The target was KlcA, an antirestriction protein from Escherichia coli. Its site was a mostly helical surface with an adjoining loop, mixing hydrophobic and charged side chains.

Target sequence: MNTQDQPVTASLVAEAQRLDFLPTYFGPRLMMRGEALVYAWLRRLCERYNGAYWHYYTLSDGGFYLAPDLAERLEIEVDGNGFRGELSADAAGIVATLFALGQLAAEIAGTDAADALIDRYHFLRGFAAGHPEAAAIYRAID

The binder was an antibody Fv, numbered here sequentially along each chain.

Starting design: VH: QVQLVQSGAEVKKPGASVKVSCKAFGYDFEYYVIHWVRQAPGQGLEWVGWIFPGLGLTNYAQKFQGRVTMTRDTSISTAYMELSRLRSDDTAVYYCARLGTSRDPEAIWGQGTMVTVSS VL: DIQMTQSPSSVSASVGDRVTIACRASESVENYLNWYQQRPGKAPQLLIYAASKLQSGVPSRFSGSGSGTDFTLTINSLQPEDFATYYCQQRYSGRWTFGGGTKLEIK

The two are predicted to dock like this:
């Protein structure tokens, strides 16, 4: 019998629903800082990144992530752990979102809002395990 | 049983470095920030910084920027604080701490590590 | 960084007395304010979180109040074990700051 875990699926947020996404997942008080952190993390991780339209994704277990609408693979460099490698824009978005969630939650650790962000972080980290680029994602966030 | 267990007391000369460990038990180490706080003899509590073990993210008090490095080893659920270029006013008890959350309200402090810097 | 001013720096009191300790933040910390008790030679122990919520196992004679910038710890009917040093601490930002402490001594 196949022992694979039940898969968590990602769904692209439709245009009509985009205005509700950030307040739902970051909360209305934190959504501006949360969004800004995601973009700042990708800029830090990817020297060549020069802006893009971003897709929003919801996860079937309650997680979420953002990813740039870029066709090319991105060279990701993580100073803290020495990772350097290429990721798809989707995987790079997951990495940037994980770093943003971790940083924001740590900044406000011990609050109800931080607990919610850690739940989102946990779900996204779990989703990454089933991603085609899981090995590279996990090395980038190690 | 949730706890933080720190490494033993250290005696150092000025100019040396010290590395204190903090091993976590009984909870998911990667998801909760570890703070480091020190207390000089007879003095108040002074925040040194935090580490988020899941990603190795850190934030240091301005006073310690450039002299402190916080790291972790997630395979053994252990956080580390290293303080370099030691001087006599670094003599203190160094604590690691994890605050409680609304889901797990228990606040946990390590037992403290005495670091003595003397010539 | 957010400055925490704690007063008084020491208090002499008798068993059975009521003691009030004040803590003021240099800018709003909302309710992200903790109170700790520290006995000599021991690590600090959390008494109050979120300005007014008692940590599990803390006696009901302890209470916290306030929000924003002005906070109070009250100990009703002091017991011998309450003679210790008390600290407030903001955690509104991840960059913690502590009050200077209040040493509660037996009269």
């Amino acid at each position: 019998m196949n022992t694979q875990d039940q898969p968590v699926t990602a769904s692209l947020v439709a245009e009509a629903q985009r205005l509700d996404f950030l307040p739902t997942y970051f909360g209305p008080r934190l959504m501006m800082r949360g969004e800004a952190l995601v973009y700042a993390w990708l800029r830090r991780l990817c020297e060549r990144y020069n802006g893009a339209y971003w897709h929003y994704y919801t996860l079937s277990d309650g997680g979420f992530y953002l990813a740039p609408d870029l066709a090319e693979r991105l060279e990701i460099e993580v100073d803290g752990n020495g990772f350097r490698g290429e990721l798809s824009a989707d995987a790079a978005g997951i990495v940037a979102t994980l770093f943003a969630l971790g940083q924001l939650a740590a900044e406000i650790a011990g609050t109800d809002a931080a607990d919610a962000l850690i739940d989102r972080y946990h779900f996204l980290r779990g989703f990454a395990a089933g991603h085609p680029e899981a090995a590279a994602i996990y090395r980038a966030i190690d | 049983q949730v706890q933080l267990v720190q490494s033993g007391a250290e005696v150092k000369k000025p100019g040396a470095s010290v590395k204190v460990s903090c091993k976590a038990f009984g909870y998911d180490f990667e998801y909760y920030v570890i703070h480091w706080v020190r207390q000089a003899p007879g003095q108040g509590l002074e925040w040194v910084g935090w580490i988020f073990p899941g990603l190795g993210l850190t934030n240091y008090a301005q006073k310690f920027q450039g002299r402190v490095t916080m790291t972790r080893d997630t395979s053994i659920s252990t956080a580390y604080m290293e303080l370099s270029r030691l001087r006599s006013d670094d003599t203190a008890v160094y604590y690691c701490a994890r605050l409680g959350t609304s889901r797990d309200p228990e606040a946990i402090w390590g037992q403290g590590t005495m670091v003595t810097v003397s010539s | 960084d957010i400055q925490m001013t704690q007063s008084p720096s020491s208090v002499s009191a008798s068993v059975g007395d009521r003691v009030t300790i004040a803590c003021r933040a240099s800018e709003s910390v909302e309710n992200y304010l903790n109170w700790y008790q520290q006995r000599p030679g021991k690590a600090p122990q959390l008494l109050i979180y979120a300005a007014s919520k008692l940590q599990s196992g803390v006696p009901s004679r302890f209470s916290g109040s306030g929000s924003g910038t002005d906070f109070t710890l009250t100990i009703n009917s002091l017991q011998p074990e309450d003679f210790a040093t008390y600290y407030c601490q903001q955690r509104y930002s991840g960059r913690w700051t502590f009050g200077g402490g209040t040493k509660l001594e037996i009269k």

All the structures and binding outcomes below came from computation, and none was measured. Each design was made from the best so far, the incumbent, and compared with it.

## Design 1

Heavy-chain L55N with light-chain E30D made predicted binding far weaker. The leucine had rested against target F99, Y121 and I141, and the glutamate had formed a salt bridge with target R29. The variant could not be placed reliably. A polar amide probably suited that hydrophobic patch poorly, though neither swap was isolated.

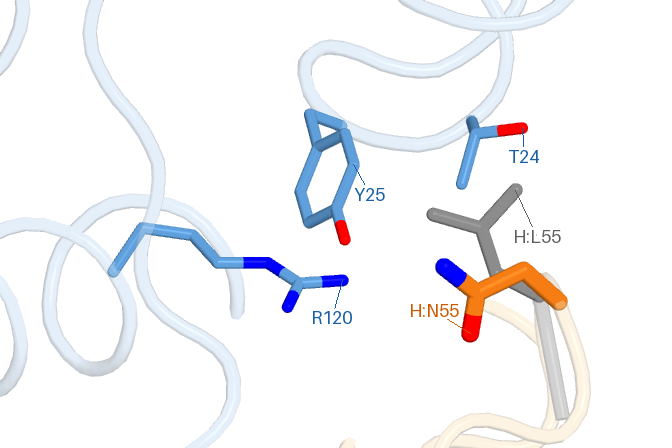
Heavy-chain L55N near target T24, Y25 and R120, with the old binder overlaid on the new pose (old side chain gray, new orange, target residues blue). The close-ups each come from a single predicted structure, whose polar contacts are dashed; the text counts only contacts that most of the models share.

## Design 2

Light-chain R91L/G94R, in CDR-L3, was strongly disfavored by the calculation. R91 had hydrogen-bonded to the target A109 backbone and lain against target G110, while G94 had bonded backbone to backbone with target E107. No dependable pose emerged to show what replaced these contacts.

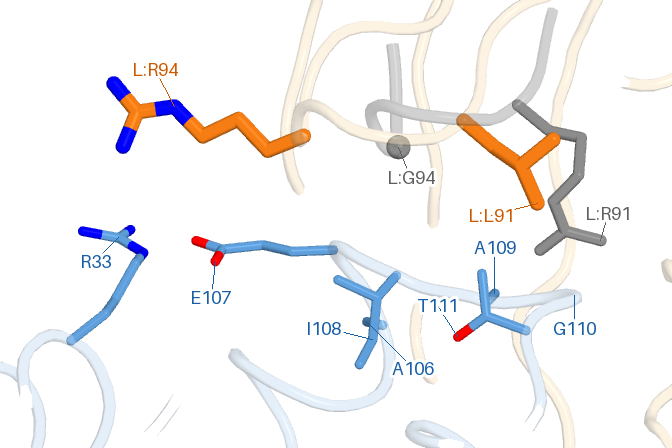
Light-chain R91L/G94R with target R33 and A106 through T111.

## Design 3

Predicted binding was much weaker with light-chain Y32I. The CDR-L1 tyrosine had covered target T111, whereas isoleucine only grazed target R29. Heavy-chain E30 and Y31 also lost contacts, suggesting that the flat ring helped seat the whole Fv.

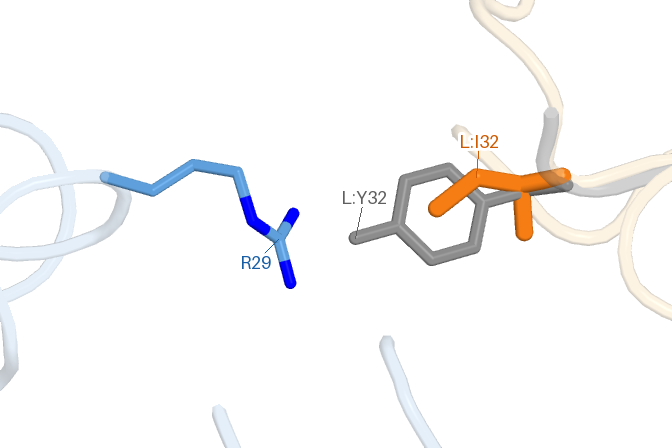
Light-chain Y32I near target R29, with the old binder overlaid on the new pose.

## Design 4

The calculation strongly disfavored light-chain R91S and gave no trustworthy pose. Serine was probably too short to reach the target loop at A109 and G110 as arginine had.

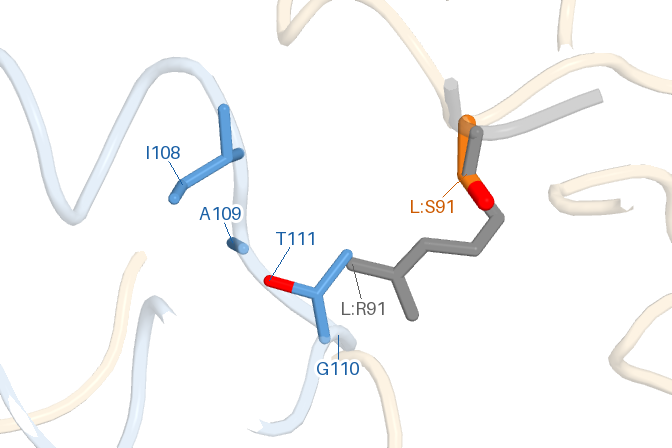
Light-chain R91S with target I108 through T111.

## Design 5

Heavy-chain L55H, in CDR-H2, gave far weaker predicted binding. Its placement was uncertain, but a polar, rigid imidazole was plausibly a poor substitute for leucine among target F99, Y121 and I141.

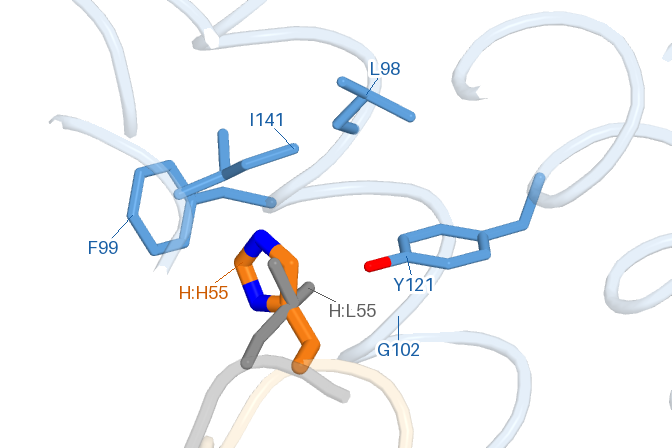
Heavy-chain L55H with target F99, Y121 and I141.

## Design 6

Heavy-chain G54P/T101S was favored by the calculation and became the incumbent. In CDR-H2, position 54 traded a backbone hydrogen bond to target R125 for proline contact with target Y121. In CDR-H3, threonine had leaned on target D115, while serine only brushed it and G110. Heavy-chain E30 gained a backbone hydrogen bond to target H122 as heavy-chain Y31 lost its own bond there. Proline may have stiffened its loop while adding nonpolar contact, but the swaps were not separated.

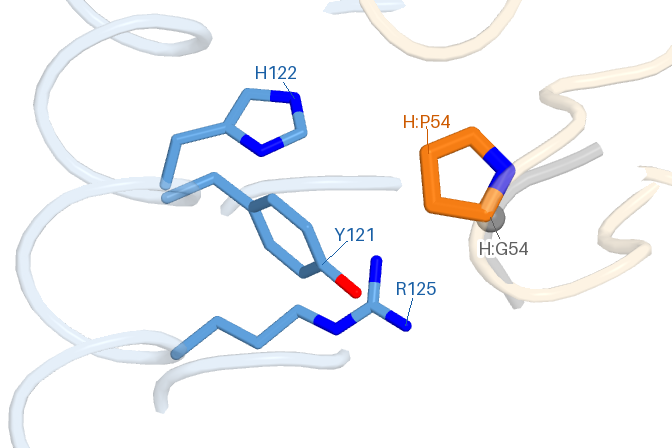
Heavy-chain G54P with target Y121, H122 and R125.

## Design 7

With heavy-chain L55V, predicted binding was far weaker. Valine still met target F99 and Y121 but no longer reached I141. Being hydrophobic was apparently insufficient without leucine's length and shape.

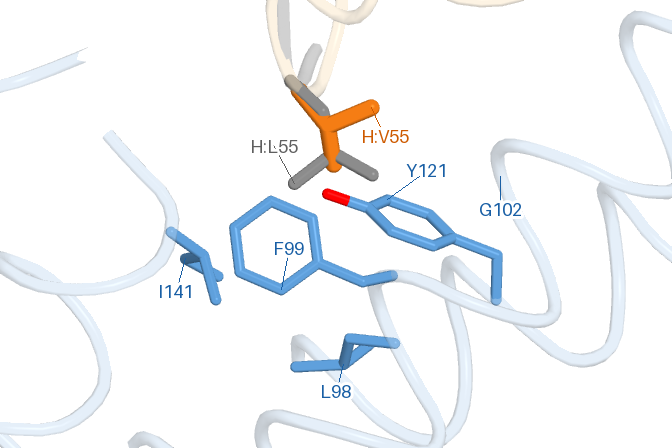
Heavy-chain L55V with target F99, Y121 and I141.

## Design 8

Heavy-chain G100H was disfavored by the calculation. Glycine had skimmed target G110, and histidine merely skimmed target D115. Nearby, heavy-chain S102 lost a hydrogen bond to D115, so the added bulk may have disturbed CDR-H3.

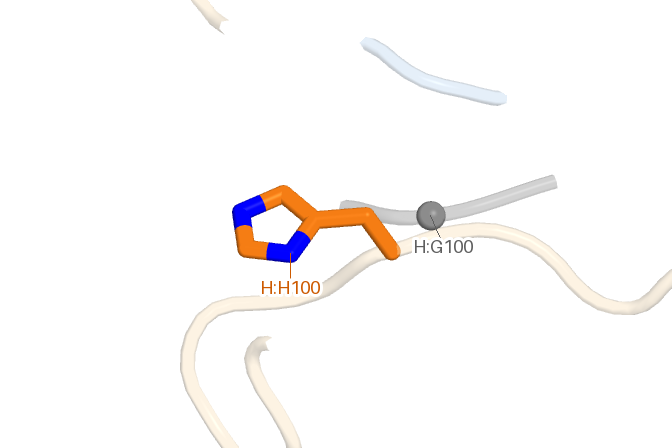
Heavy-chain G100H, with no target residue close enough to draw.

## Design 9

Heavy-chain S102R with light-chain Y32H left predicted binding about the same, and the incumbent stayed. Arginine replaced serine's side-chain hydrogen bonds to target D112 and D115 with salt bridges to D115 and D119. Histidine kept little of tyrosine's contact with target T111. A gain on the acidic helix may have offset a loss at the loop.

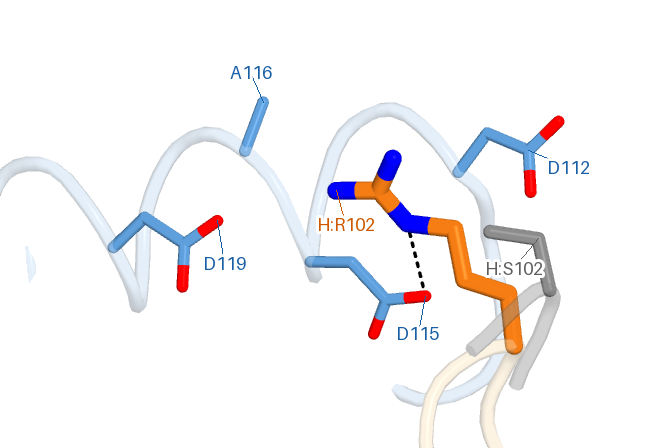
Heavy-chain S102R with target D112, D115 and D119.

## Design 10

Pairing heavy-chain L99W with light-chain G94H weakened predicted binding. Leucine had sat against target G110, which the larger tryptophan hardly touched. Histidine lay against target E107 but lacked glycine's backbone hydrogen bond, and heavy-chain S102 lost its bonds to target D115. Either bulky residue could have displaced the loops.

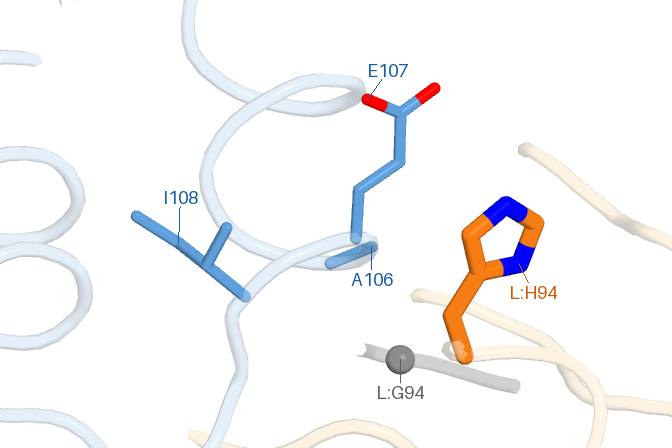
Light-chain G94H with target A106, E107 and I108.

## Design 11

Heavy-chain L55T with light-chain R91L was heavily disfavored by the calculation. Like valine, threonine retained target F99 and Y121 but missed I141. Light-chain L91 contacted target G110 but could not supply the hydrogen bond that arginine made to that backbone in the incumbent. Both losses may have mattered.

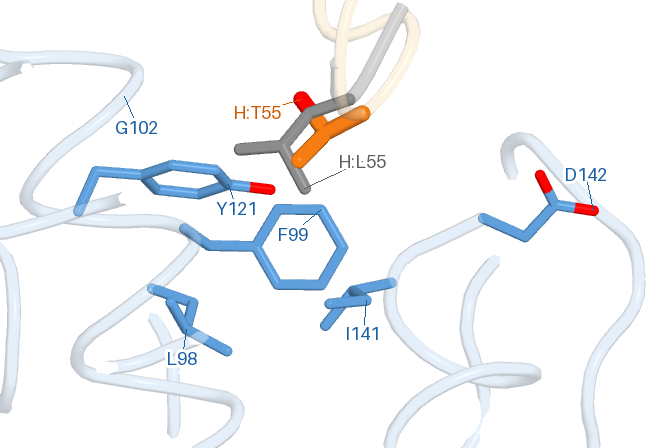
Heavy-chain L55T with target F99, Y121 and I141.

## Design 12

Predicted binding fell sharply for heavy-chain Y31N with light-chain G94R. In CDR-H1, ring contact with target I118 and H122 gave way to a hydrogen bond with H122. Arginine met target E107 without glycine's backbone bond and came near target R33, where like charges probably repelled.

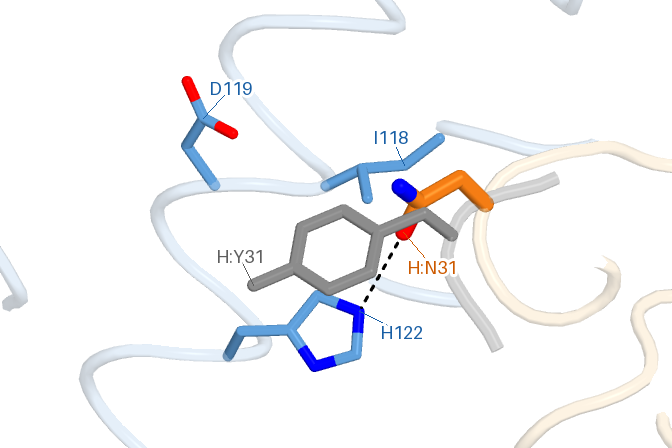
Heavy-chain Y31N with target I118, D119 and H122.

## Design 13

Heavy-chain L57A/R103K produced much weaker predicted binding, with no reliable pose. L57 had nestled against target W41, F99, G102 and Q103, while R103 had formed salt bridges with target D115 and D119. Alanine removed hydrophobic bulk, and lysine kept the charge without arginine's hydrogen-bonding geometry. Either could have been responsible.

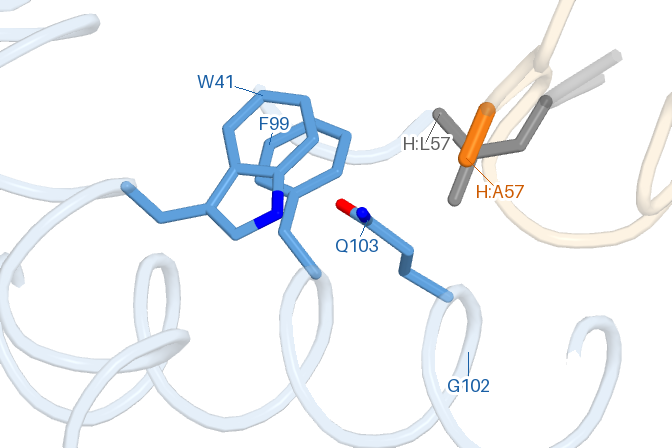
Heavy-chain L57A with target W41, F99, G102 and Q103.

## Design 14

The calculation favored heavy-chain E30D/L99N, and both swaps were carried forward. Aspartate kept the backbone hydrogen bond to target H122 but lost the salt bridge to target R125. Asparagine touched target G110 more lightly than leucine had. These contacts did not explain the gain.

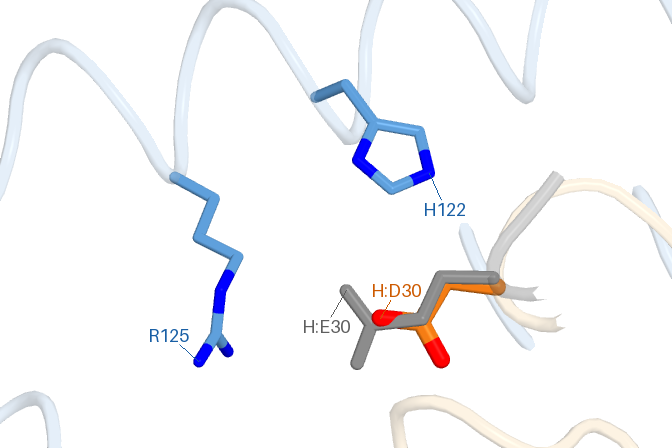
Heavy-chain E30D with target H122 and R125.

## Design 15

Heavy-chain L57I with light-chain Y32D gave weaker predicted binding. Isoleucine preserved contact with target W41, F99 and Q103 and added G102. Aspartate lost tyrosine's hold on target T111, and light-chain R91 and G94 lost their bonds to the target backbone. The light-chain swap therefore seemed the likelier cause.

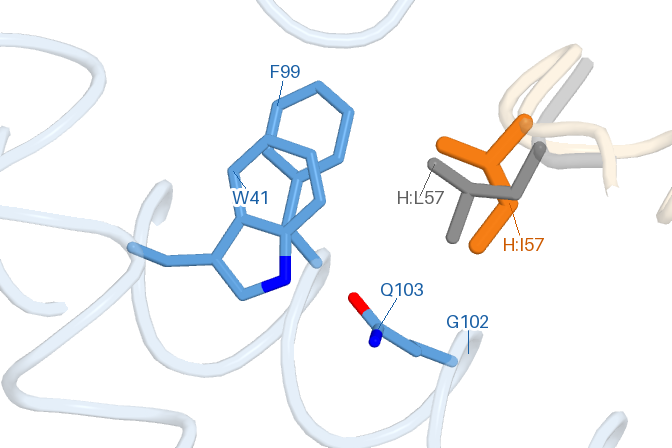
Heavy-chain L57I with target W41, F99, G102 and Q103.

## Design 16

Light-chain R91Y strengthened predicted binding and joined the incumbent. Arginine's hydrogen bond to the target G110 backbone gave way to tyrosine lying against that residue, and heavy-chain F52 gained contact with target I118. Glycine leaves its backbone exposed, which may have suited a flat ring.

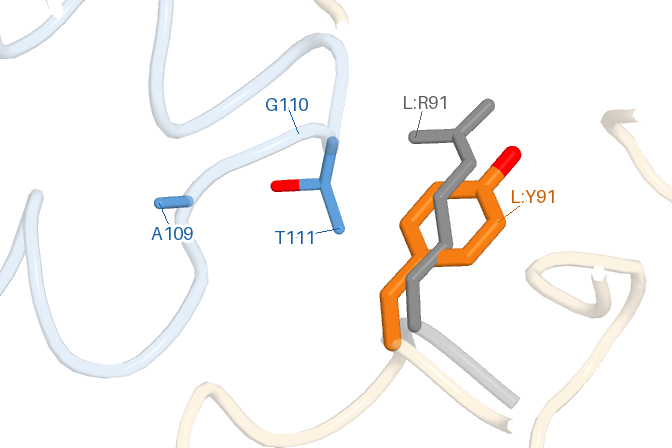
Light-chain R91Y with target A109, G110 and T111.

## Design 17

Light-chain Y92L was slightly favored by the calculation and was kept. Both residues made only glancing contact with target E107, I108 and T111, leaving the small gain unexplained.

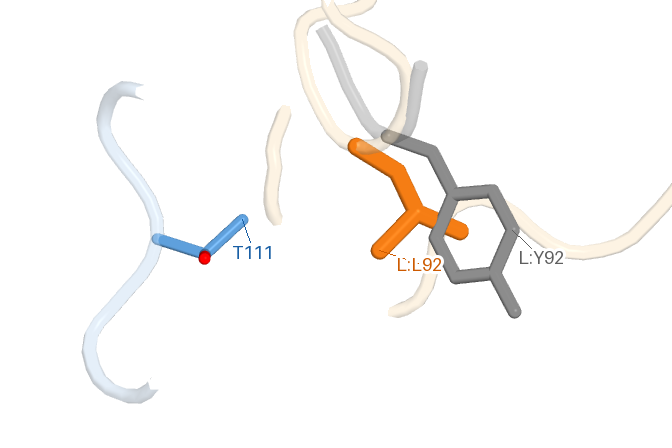
Light-chain Y92L near target T111.

## Design 18

Predicted binding was essentially unchanged by heavy-chain D30Q, so aspartate stayed. Both residues bonded to target H122 through their backbone, which probably made the side chain unimportant here.

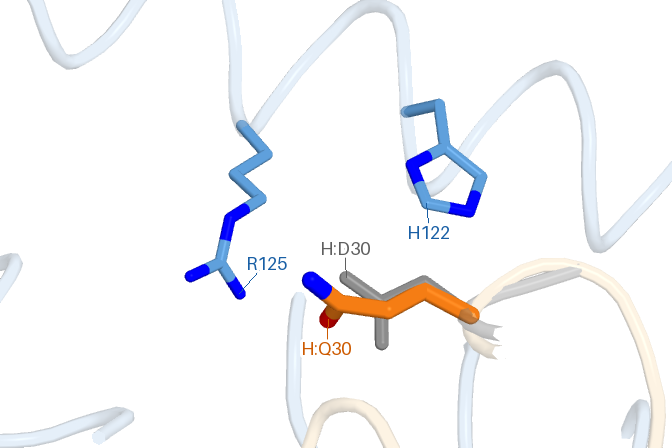
Heavy-chain D30Q with target H122 and R125.

## Design 19

The calculation disfavored heavy-chain F52S. The CDR-H2 phenylalanine had spanned target G102, A106 and I118, whereas serine scarcely reached A106. The small glycine and alanine likely left a hollow that needed a large side chain.

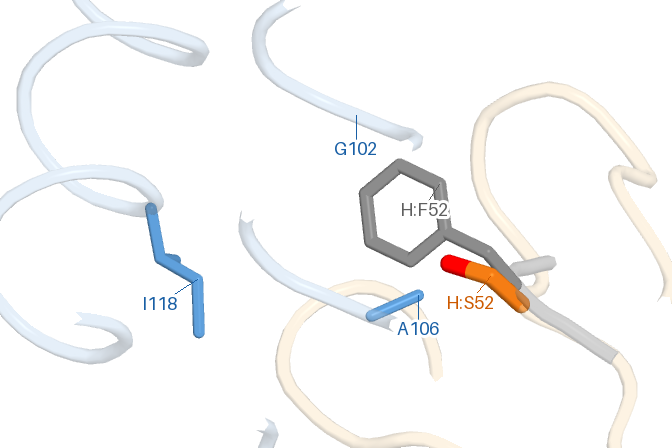
Heavy-chain F52S with target G102, A106 and I118.

## The overall best

Design 17 finished on top, with far stronger predicted binding than the start and a confidently modelled interface. It carried heavy-chain E30D/G54P/L99N/T101S and light-chain R91Y/Y92L.

Final design: VH: QVQLVQSGAEVKKPGASVKVSCKAFGYDFDYYVIHWVRQAPGQGLEWVGWIFPPLGLTNYAQKFQGRVTMTRDTSISTAYMELSRLRSDDTAVYYCARNGSSRDPEAIWGQGTMVTVSS VL: DIQMTQSPSSVSASVGDRVTIACRASESVENYLNWYQQRPGKAPQLLIYAASKLQSGVPSRFSGSGSGTDFTLTINSLQPEDFATYYCQQYLSGRWTFGGGTKLEIK

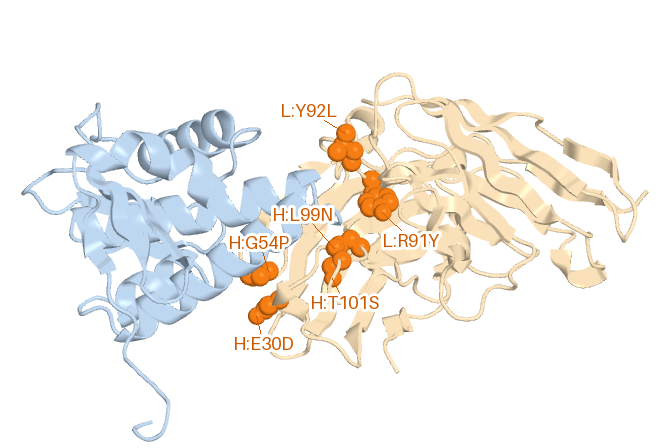
The final complex, with the target pale blue, the binder pale orange and side chains that differ from the start as orange spheres.

## What the predictions favored

On the heavy chain, the predictions favored a hydrophobic CDR-H2: leucine at 55 reaching target F99, Y121 and I141, and phenylalanine at 52 over target G102, A106 and I118. Paired swaps gave less direct support for proline at 54, a sizeable aliphatic residue at 57 and tyrosine at 31. Hydrogen-bond donors or positive charge at heavy-chain 102 and 103 complemented target D115 and D119.

On the light chain, they favored rings against the target loop, with Y91 on target G110 and Y32 on target T111. Glycine at 94 preserved a backbone bond to target E107, though it was never swapped alone.

The changes to avoid were shorter or polar residues at heavy-chain 55, a small residue at heavy-chain 52 or light-chain 91, loss of the ring at light-chain 32, and added bulk at heavy-chain 100 and probably light-chain 94.